A nanobody against a DUF2155 domain-containing protein

The starting design is a nanobody (VHH) whose three binding loops, CDR1 to CDR3, rest against strands and nearby loops of a DUF2155 domain-containing protein from Rhodobacterales.

Starting design: EVQLVESGGGVVQPGRSLRLSCAASGFYFELFSMSWVRQAPGKGLEWIGDISYDGITNYNPSLKSLVTISRDDSTNTLYLQMNSLRAEDTAIYYCAKGGGVKYGGFDLWGKGTLVTVSS

Target: MIKFLSALVLTTVFALPSFAQQKASSGTGAELRVLDKVSGQSSNYDLMSGSSMQLGQLTISLRSCRFPEGAPANDAFAYIDVTETQTAQPIFGGWMIASSPALNAMEHSRYDVWVLRCKTS

Predicted complex (target, then binder):
Amino acid sequence: MIKFLSALVLTTVFALPSFAQQKASSGTGAELRVLDKVSGQSSNYDLMSGSSMQLGQLTISLRSCRFPEGAPANDAFAYIDVTETQTAQPIFGGWMIASSPALNAMEHSRYDVWVLRCKTS
Amino acid sequence: EVQLVESGGGVVQPGRSLRLSCAASGFYFELFSMSWVRQAPGKGLEWIGDISYDGITNYNPSLKSLVTISRDDSTNTLYLQMNSLRAEDTAIYYCAKGGGVKYGGFDLWGKGTLVTVSS
């Protein structure tokens, strides 16, 4: 299987090895942003991978945060689980993508949650 | 460039097994659900199954005992294992990328790989 390579793209404006564009690295956590649609207030929260936080009646858990290898400022991919705290009823599960927040948005009447960036240290 | 490339097709005898591969490039494969679909000669598209980003599989009930879908996110590769192949499994096999949670269709397709089951 030829993976590229097209290294001779030579005159391509992309000076990319395919590997760097398509590979991700794990961060240590994520910075999330929350909008409380009732109060109108937005807040940022840092959450370590494998940790949870409480947001009103919701529990937000970060499984991992992945980012483009070598380019952590370019995008962030956070795997988020959200449950109702008392019942453990699932509200959301999946990857949130910082560059495309509407693609996998959580549907909730009070809170919007999305990833801003991965933590790398 | 964003693409899906299927491989592993060819001529195979009835009763044998075959594994198809789908190499993904140009996007972060690990974030998306992936599907296999086939088209037999003169027929419409038949959904075989899908696998979510977290590895949960769903299969067409009529094919469930014959196929297994898996993924390897470290190599950006989707697999279809087919067992006990029959002449009716002759088809072009395509892999397809899901478009995201809010988008219910496929937004990228491969060109397909032909599997011919004949004695």

In CDR1, Y28 lies against target Q22, K23, A24, P68 and F77, while E30 pairs with target R66. L31 and F32 cover hydrophobic target residues. In CDR2, Y53 and D54 meet target Y79, and in CDR3, V101 and K102 reach target N104 and E107.

All structures and outcomes here are computed, not measured. Numbering runs sequentially along each chain, without an antibody scheme. Each step edits the parent, the best binder so far.

1. Problem: G26 in CDR1 only grazes target Q22. Does G26I improve complementarity at the interface? Solution: No, predicted binding worsens, and the parent stays. The variant has no reliable pose; the loop may need glycine's small size or flexibility.

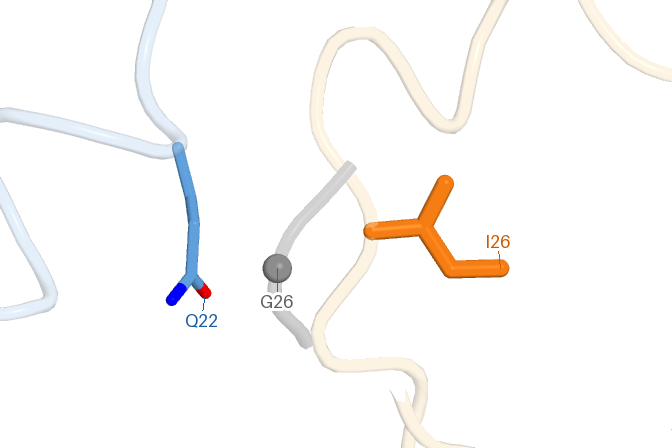
G26I laid onto the parent's pose near target Q22, with the old residue gray, the new orange and the target's residues blue. In every panel, a dashed line is a polar contact in that particular model; the discussion ignores those that don't recur across predictions.

2. Problem: E30 forms a salt bridge with target R66. Tighter or looser binding after E30D? Solution: Looser, by prediction, so E30 stays. No dependable pose emerges. Aspartate keeps the charge but is one carbon shorter, and in this parent's pose it may reach the arginine poorly.

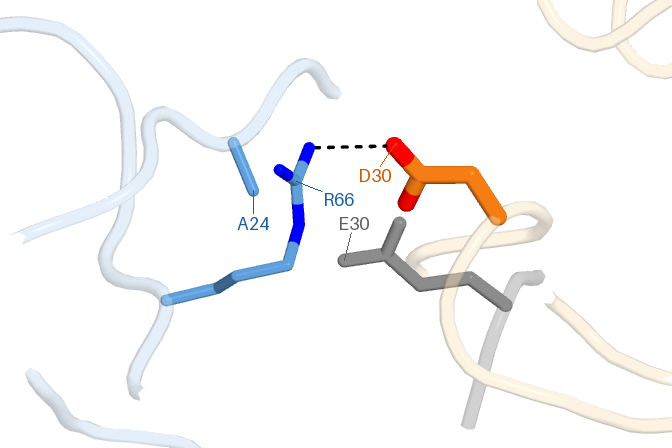
E30D beside target A24 and R66.

3. Problem: D54 rests on target Y79 and hydrogen-bonds to it. Could D54F cost the binder some of its grip? Solution: Yes, the modelled grip loosens, and the edit is dropped. The binder's placement is uncertain, but phenylalanine's side chain cannot replace the hydrogen bond, which probably matters.

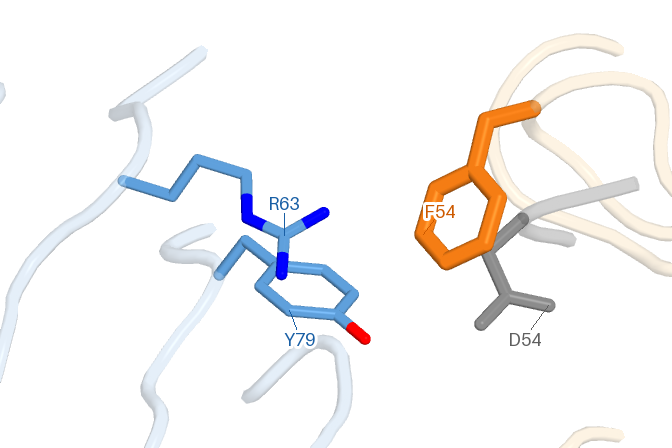
D54F with target R63 and Y79.

4. Problem: L31 nestles against target F77, W95 and I97. Does L31I improve the fit? Solution: No, computed binding worsens, and leucine stays. There is no trustworthy pose to inspect. Isoleucine is similarly hydrophobic but branches closer to the backbone, so shape is the likely difficulty.

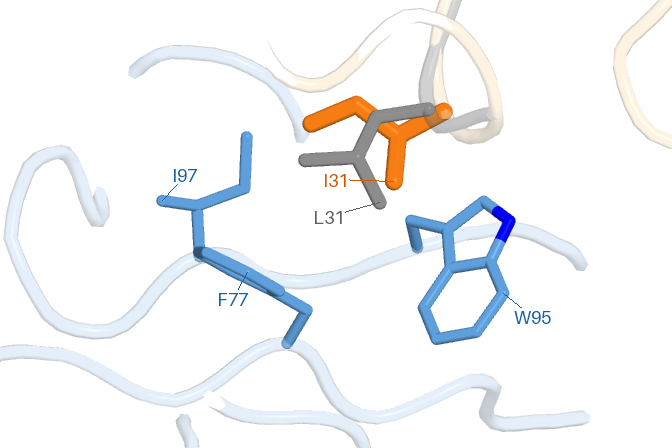
L31I laid onto the parent's pose, with target F77, W95 and I97.

5. Problem: Y53 contacts target Y79, G94 and W95 and hydrogen-bonds to the backbone of G93, while binder G100 just brushes target L103 and N104. Tighter or looser after Y53F+G100L? Solution: Tighter, as predicted by the model, and this becomes the parent. The pose shifts, with F53 against target R63, Y79 and W95. L100 makes a backbone-to-backbone hydrogen bond with target W95 and lies against W95, I97, L103 and N104, plausibly covering hydrophobic surface that glycine leaves open.

Elsewhere, binder F27 and E30 gain hydrogen bonds to target Q22 and A24, respectively. Binder Y28 leaves target P68, L31 leaves target I97, and V101 loses its bond to target N104. This step alone cannot divide the credit between the edits.

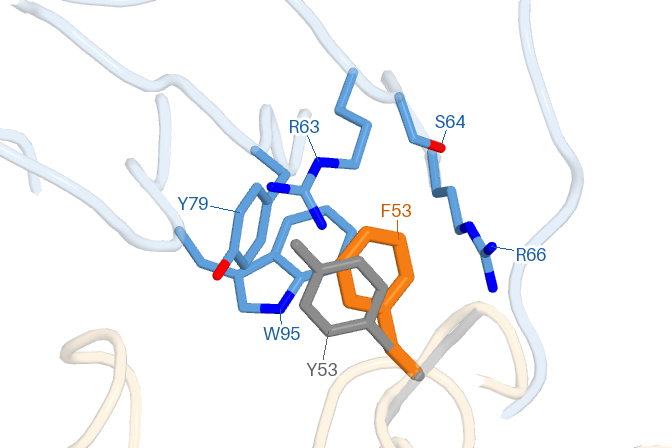
Y53F, with the old binder laid onto the new pose, among target R63, S64, R66, Y79 and W95.

6. Problem: F27 has a backbone hydrogen bond to target Q22, and F53 leans on target R63, Y79 and W95. Could F27H+F53Y cost some grip? Solution: Yes, the predicted grip loosens greatly, and neither edit is kept. No convincing pose remains. Both edits add polarity to an aromatic position, and either could be responsible.

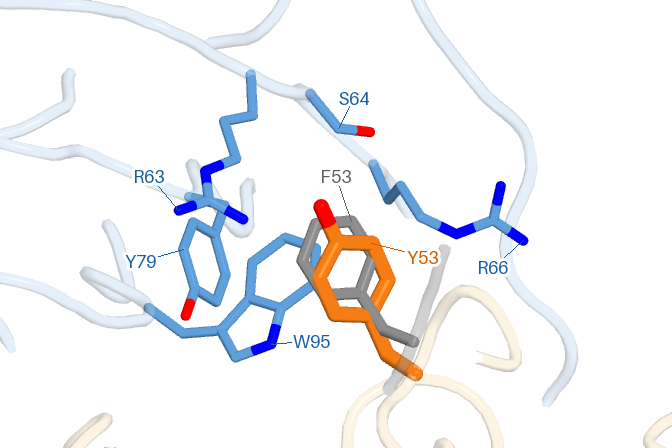
F53Y among target R63, S64, R66, Y79 and W95.

7. Problem: G26 still makes only glancing contact with target Q22. Does G26Y improve complementarity? Solution: No, modelled binding worsens, and glycine stays. The tyrosine reaches target F19 and A20, so the contacts do not explain the loss. As with G26I, a bulky residue may strain the loop.

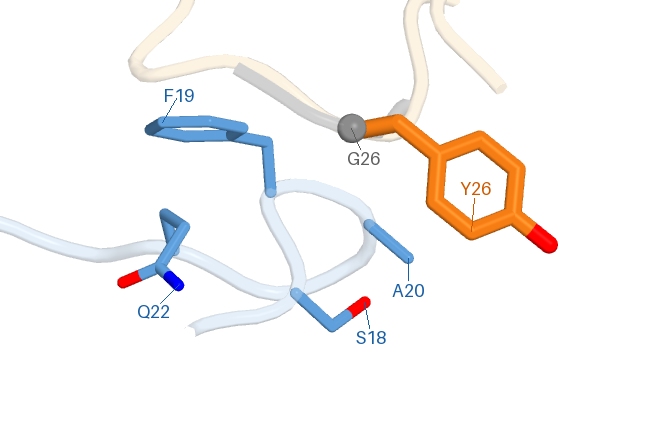
G26Y near target S18, F19, A20 and Q22.

8. Problem: E30 now touches target A24, hydrogen-bonds to its backbone, and has a backbone hydrogen bond to target R66. Tighter or looser after E30D in this parent? Solution: Tighter, by prediction, and D30 is carried forward. It makes the same contacts, so they offer no clear reason. The contrast with step 2 suggests that, with no salt bridge to maintain in the shifted pose, a shorter, less flexible side chain fits better.

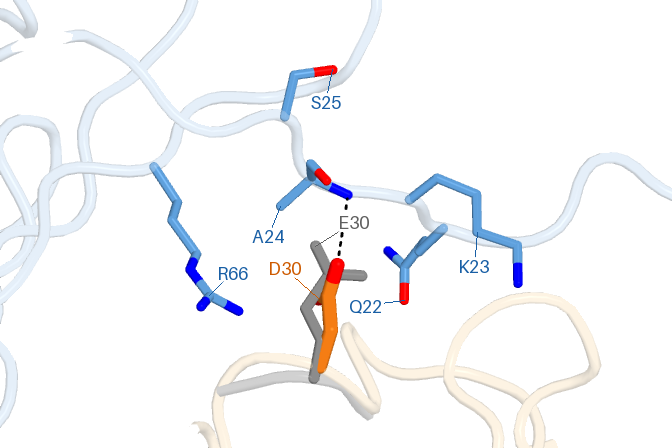
E30D with target Q22, K23, A24, S25 and R66.

9. Problem: D54 now forms a salt bridge with target R63. Could D54T weaken the binder's hold? Solution: Yes, the computed hold loosens, and D54 stays. Threonine finds no lasting partner. Binder D30 also loses its bond to target A24, and F53 its contact with target S64. Removing the charge opposite the arginine is the likely cause.

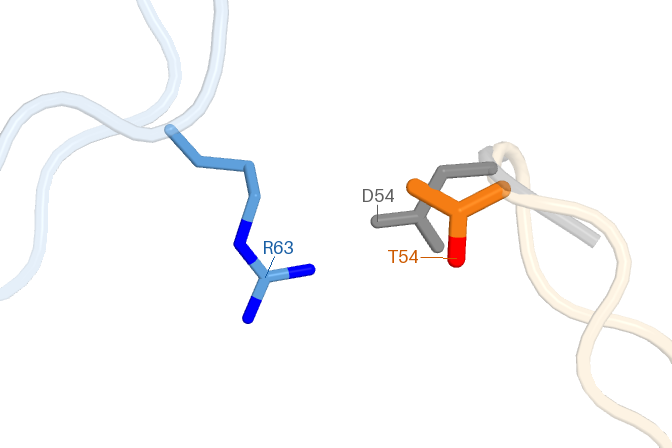
D54T opposite target R63.

10. Problem: L31 sits against target R66, F77 and W95, with a backbone hydrogen bond to W95. Does L31V improve the fit? Solution: No, predicted binding worsens sharply, and the parent stands. The variant cannot be placed reliably. Valine is shorter and, like isoleucine, branches early, so it probably fills this site poorly.

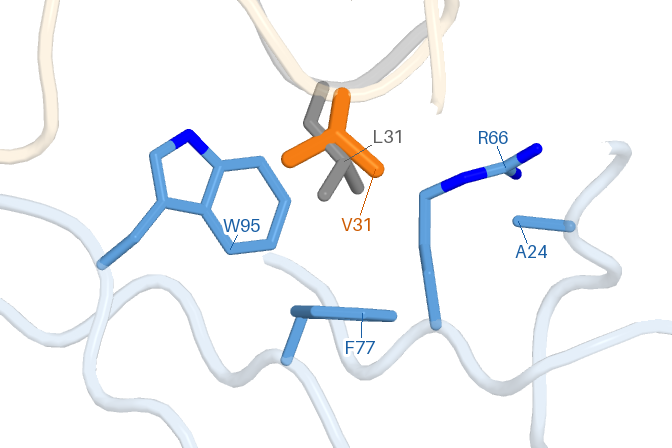
L31V with target A24, R66, F77 and W95.

11. Problem: Y28 spans target Q22, K23, A24, P68 and F77, while D30 bonds to target A24 and R66. Tighter or looser after Y28V+D30Y? Solution: Far looser in the model, and both edits are dropped. No credible pose is found. Losing a broad ring at 28 or crowding the small polar site at 30 could each account for it.

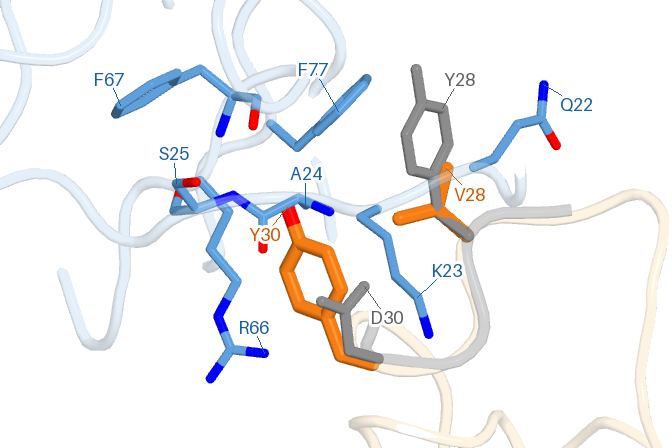
Y28V+D30Y laid onto the parent's pose, near target Q22, K23, A24, R66 and F77.

12. Problem: L31 contacts target R66, F77 and W95. K102 lies along target Y79 and G93, bonds backbone to backbone with G93, and forms a salt bridge with target D81, close to the like-charged R63. Could L31I+K102R cost some grip? Solution: Yes, the predicted grip loosens greatly, and the parent stays. The pose is unresolved. L31I is unfavorable alone in step 4, so it may contribute here; arginine's own effect is unknown.

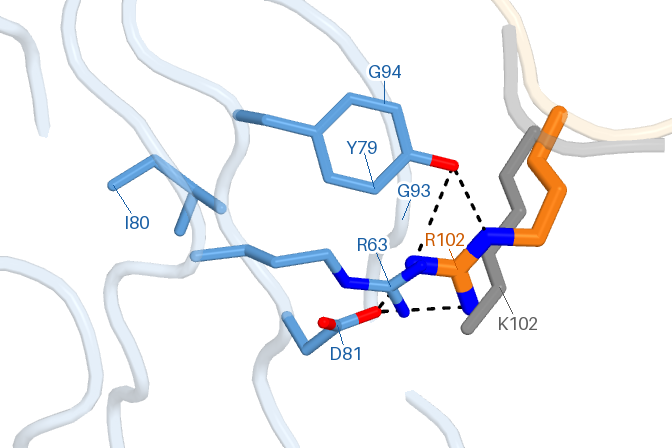
K102R among target R63, Y79, D81 and G93.

13. Problem: Y28 covers target Q22 through A24, P68 and F77, and L31 meets target R66, F77 and W95. Does Y28T+L31F improve complementarity? Solution: No, computed binding is much worse, and neither edit is kept. In a shifted pose, F31 keeps leucine's contacts and adds target A24, but T28 has no stable partner. Binder Y103 gains target P90, while binder F27, D30 and D73 lose hydrogen bonds to target Q22, A24 and K23, respectively. Removing the tyrosine may release that stretch, though the larger F31 could also displace it.

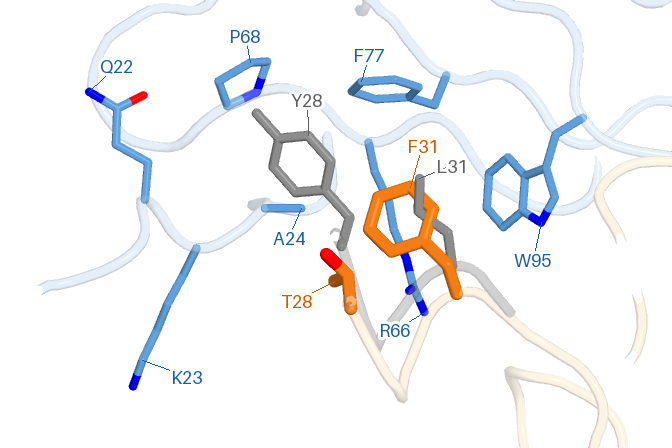
Y28T+L31F with target Q22, K23, A24, R66, P68, F77 and W95.

14. Problem: K102 pairs with target D81 and lies along target Y79 and G93, near R63. Tighter or looser after K102A? Solution: Neither, really: predicted binding is about the same, and the parent keeps lysine. Alanine retains the contact and backbone bond with target G93. Losing the salt bridge may be offset by relieving repulsion from target R63.

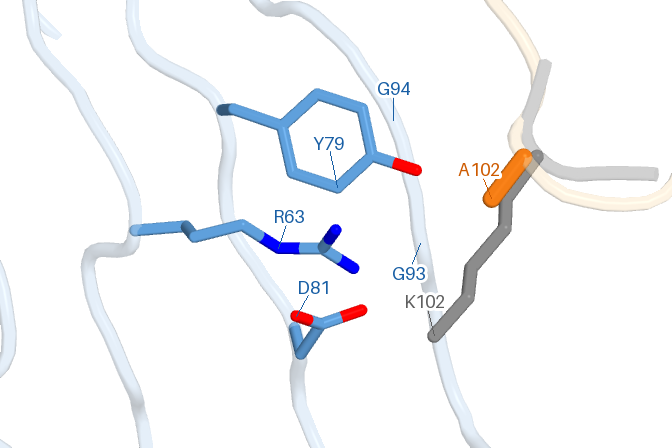
K102A with target R63, Y79, D81, G93 and G94.

15. Problem: L100 bonds to the backbone of target W95 and covers W95, I97, L103 and N104. Could L100G cost some grip? Solution: Yes, the modelled grip loosens drastically, and leucine stays. The variant has no dependable pose. This reverses just one edit from step 5, showing that the parent relies on L100, probably for hydrophobic burial and a steadier backbone.

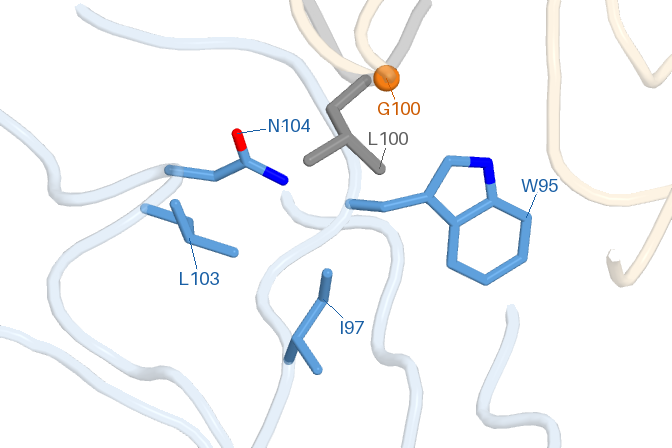
L100G beside target W95, I97, L103 and N104.

16. Problem: V101 only skims target G93 and N104. Does V101S improve complementarity? Solution: Yes, predicted binding improves, and serine is kept. It lightly touches target G93, G94 and N104, while binder N76 loses a hydrogen bond to target Q21. These contacts do not explain the gain; a small polar residue may simply suit a position with so little packing.

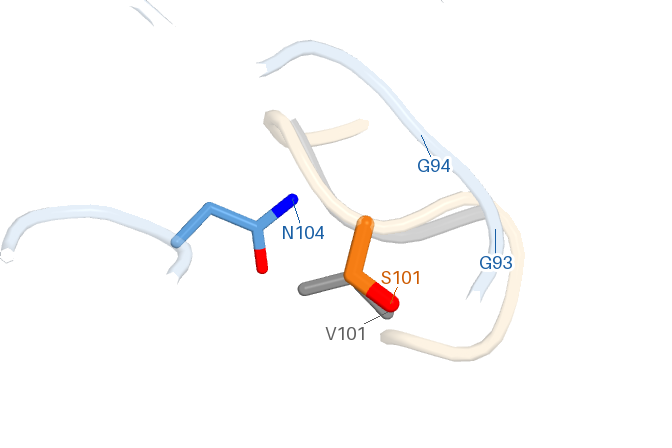
V101S near target G93, G94 and N104.

The best design carries E30D+Y53F+G100L+V101S. It is predicted to bind far better than the start, and its interface is modelled with confidence.

Final design: EVQLVESGGGVVQPGRSLRLSCAASGFYFDLFSMSWVRQAPGKGLEWIGDISFDGITNYNPSLKSLVTISRDDSTNTLYLQMNSLRAEDTAIYYCAKGGLSKYGGFDLWGKGTLVTVSS

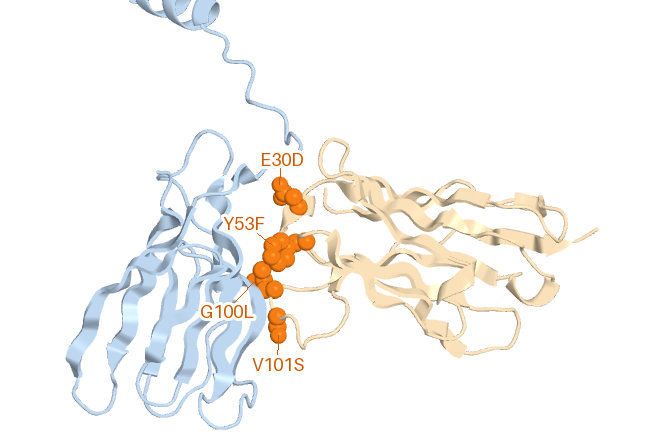
The final complex, with the target pale blue, the binder pale orange and side chains that differ from the start as orange spheres.

What does this target want from a binder? The predictions favor leucines at binder positions 31 and 100, which between them cover target F77, W95, I97 and L103 and both make backbone hydrogen bonds to W95. They favor aspartate at 54, opposite target R63, and at 30 once the pose has shifted. Aromatic Y28 lies on target Q22, K23 and F77, and F53 on the patch around target Y79, though neither position is tested alone. In CDR3, serine is preferred to valine at 101, and position 102 keeps its backbone bond to target G93 with lysine or alanine. Binder Y103 adds contact with target P90, F92 and G93, and framework D73, S74 and N76 bond to target K23.

The predictions disfavor bulky replacements for binder G26, isoleucine or valine at 31, removing the acid at 54, and returning position 100 to glycine.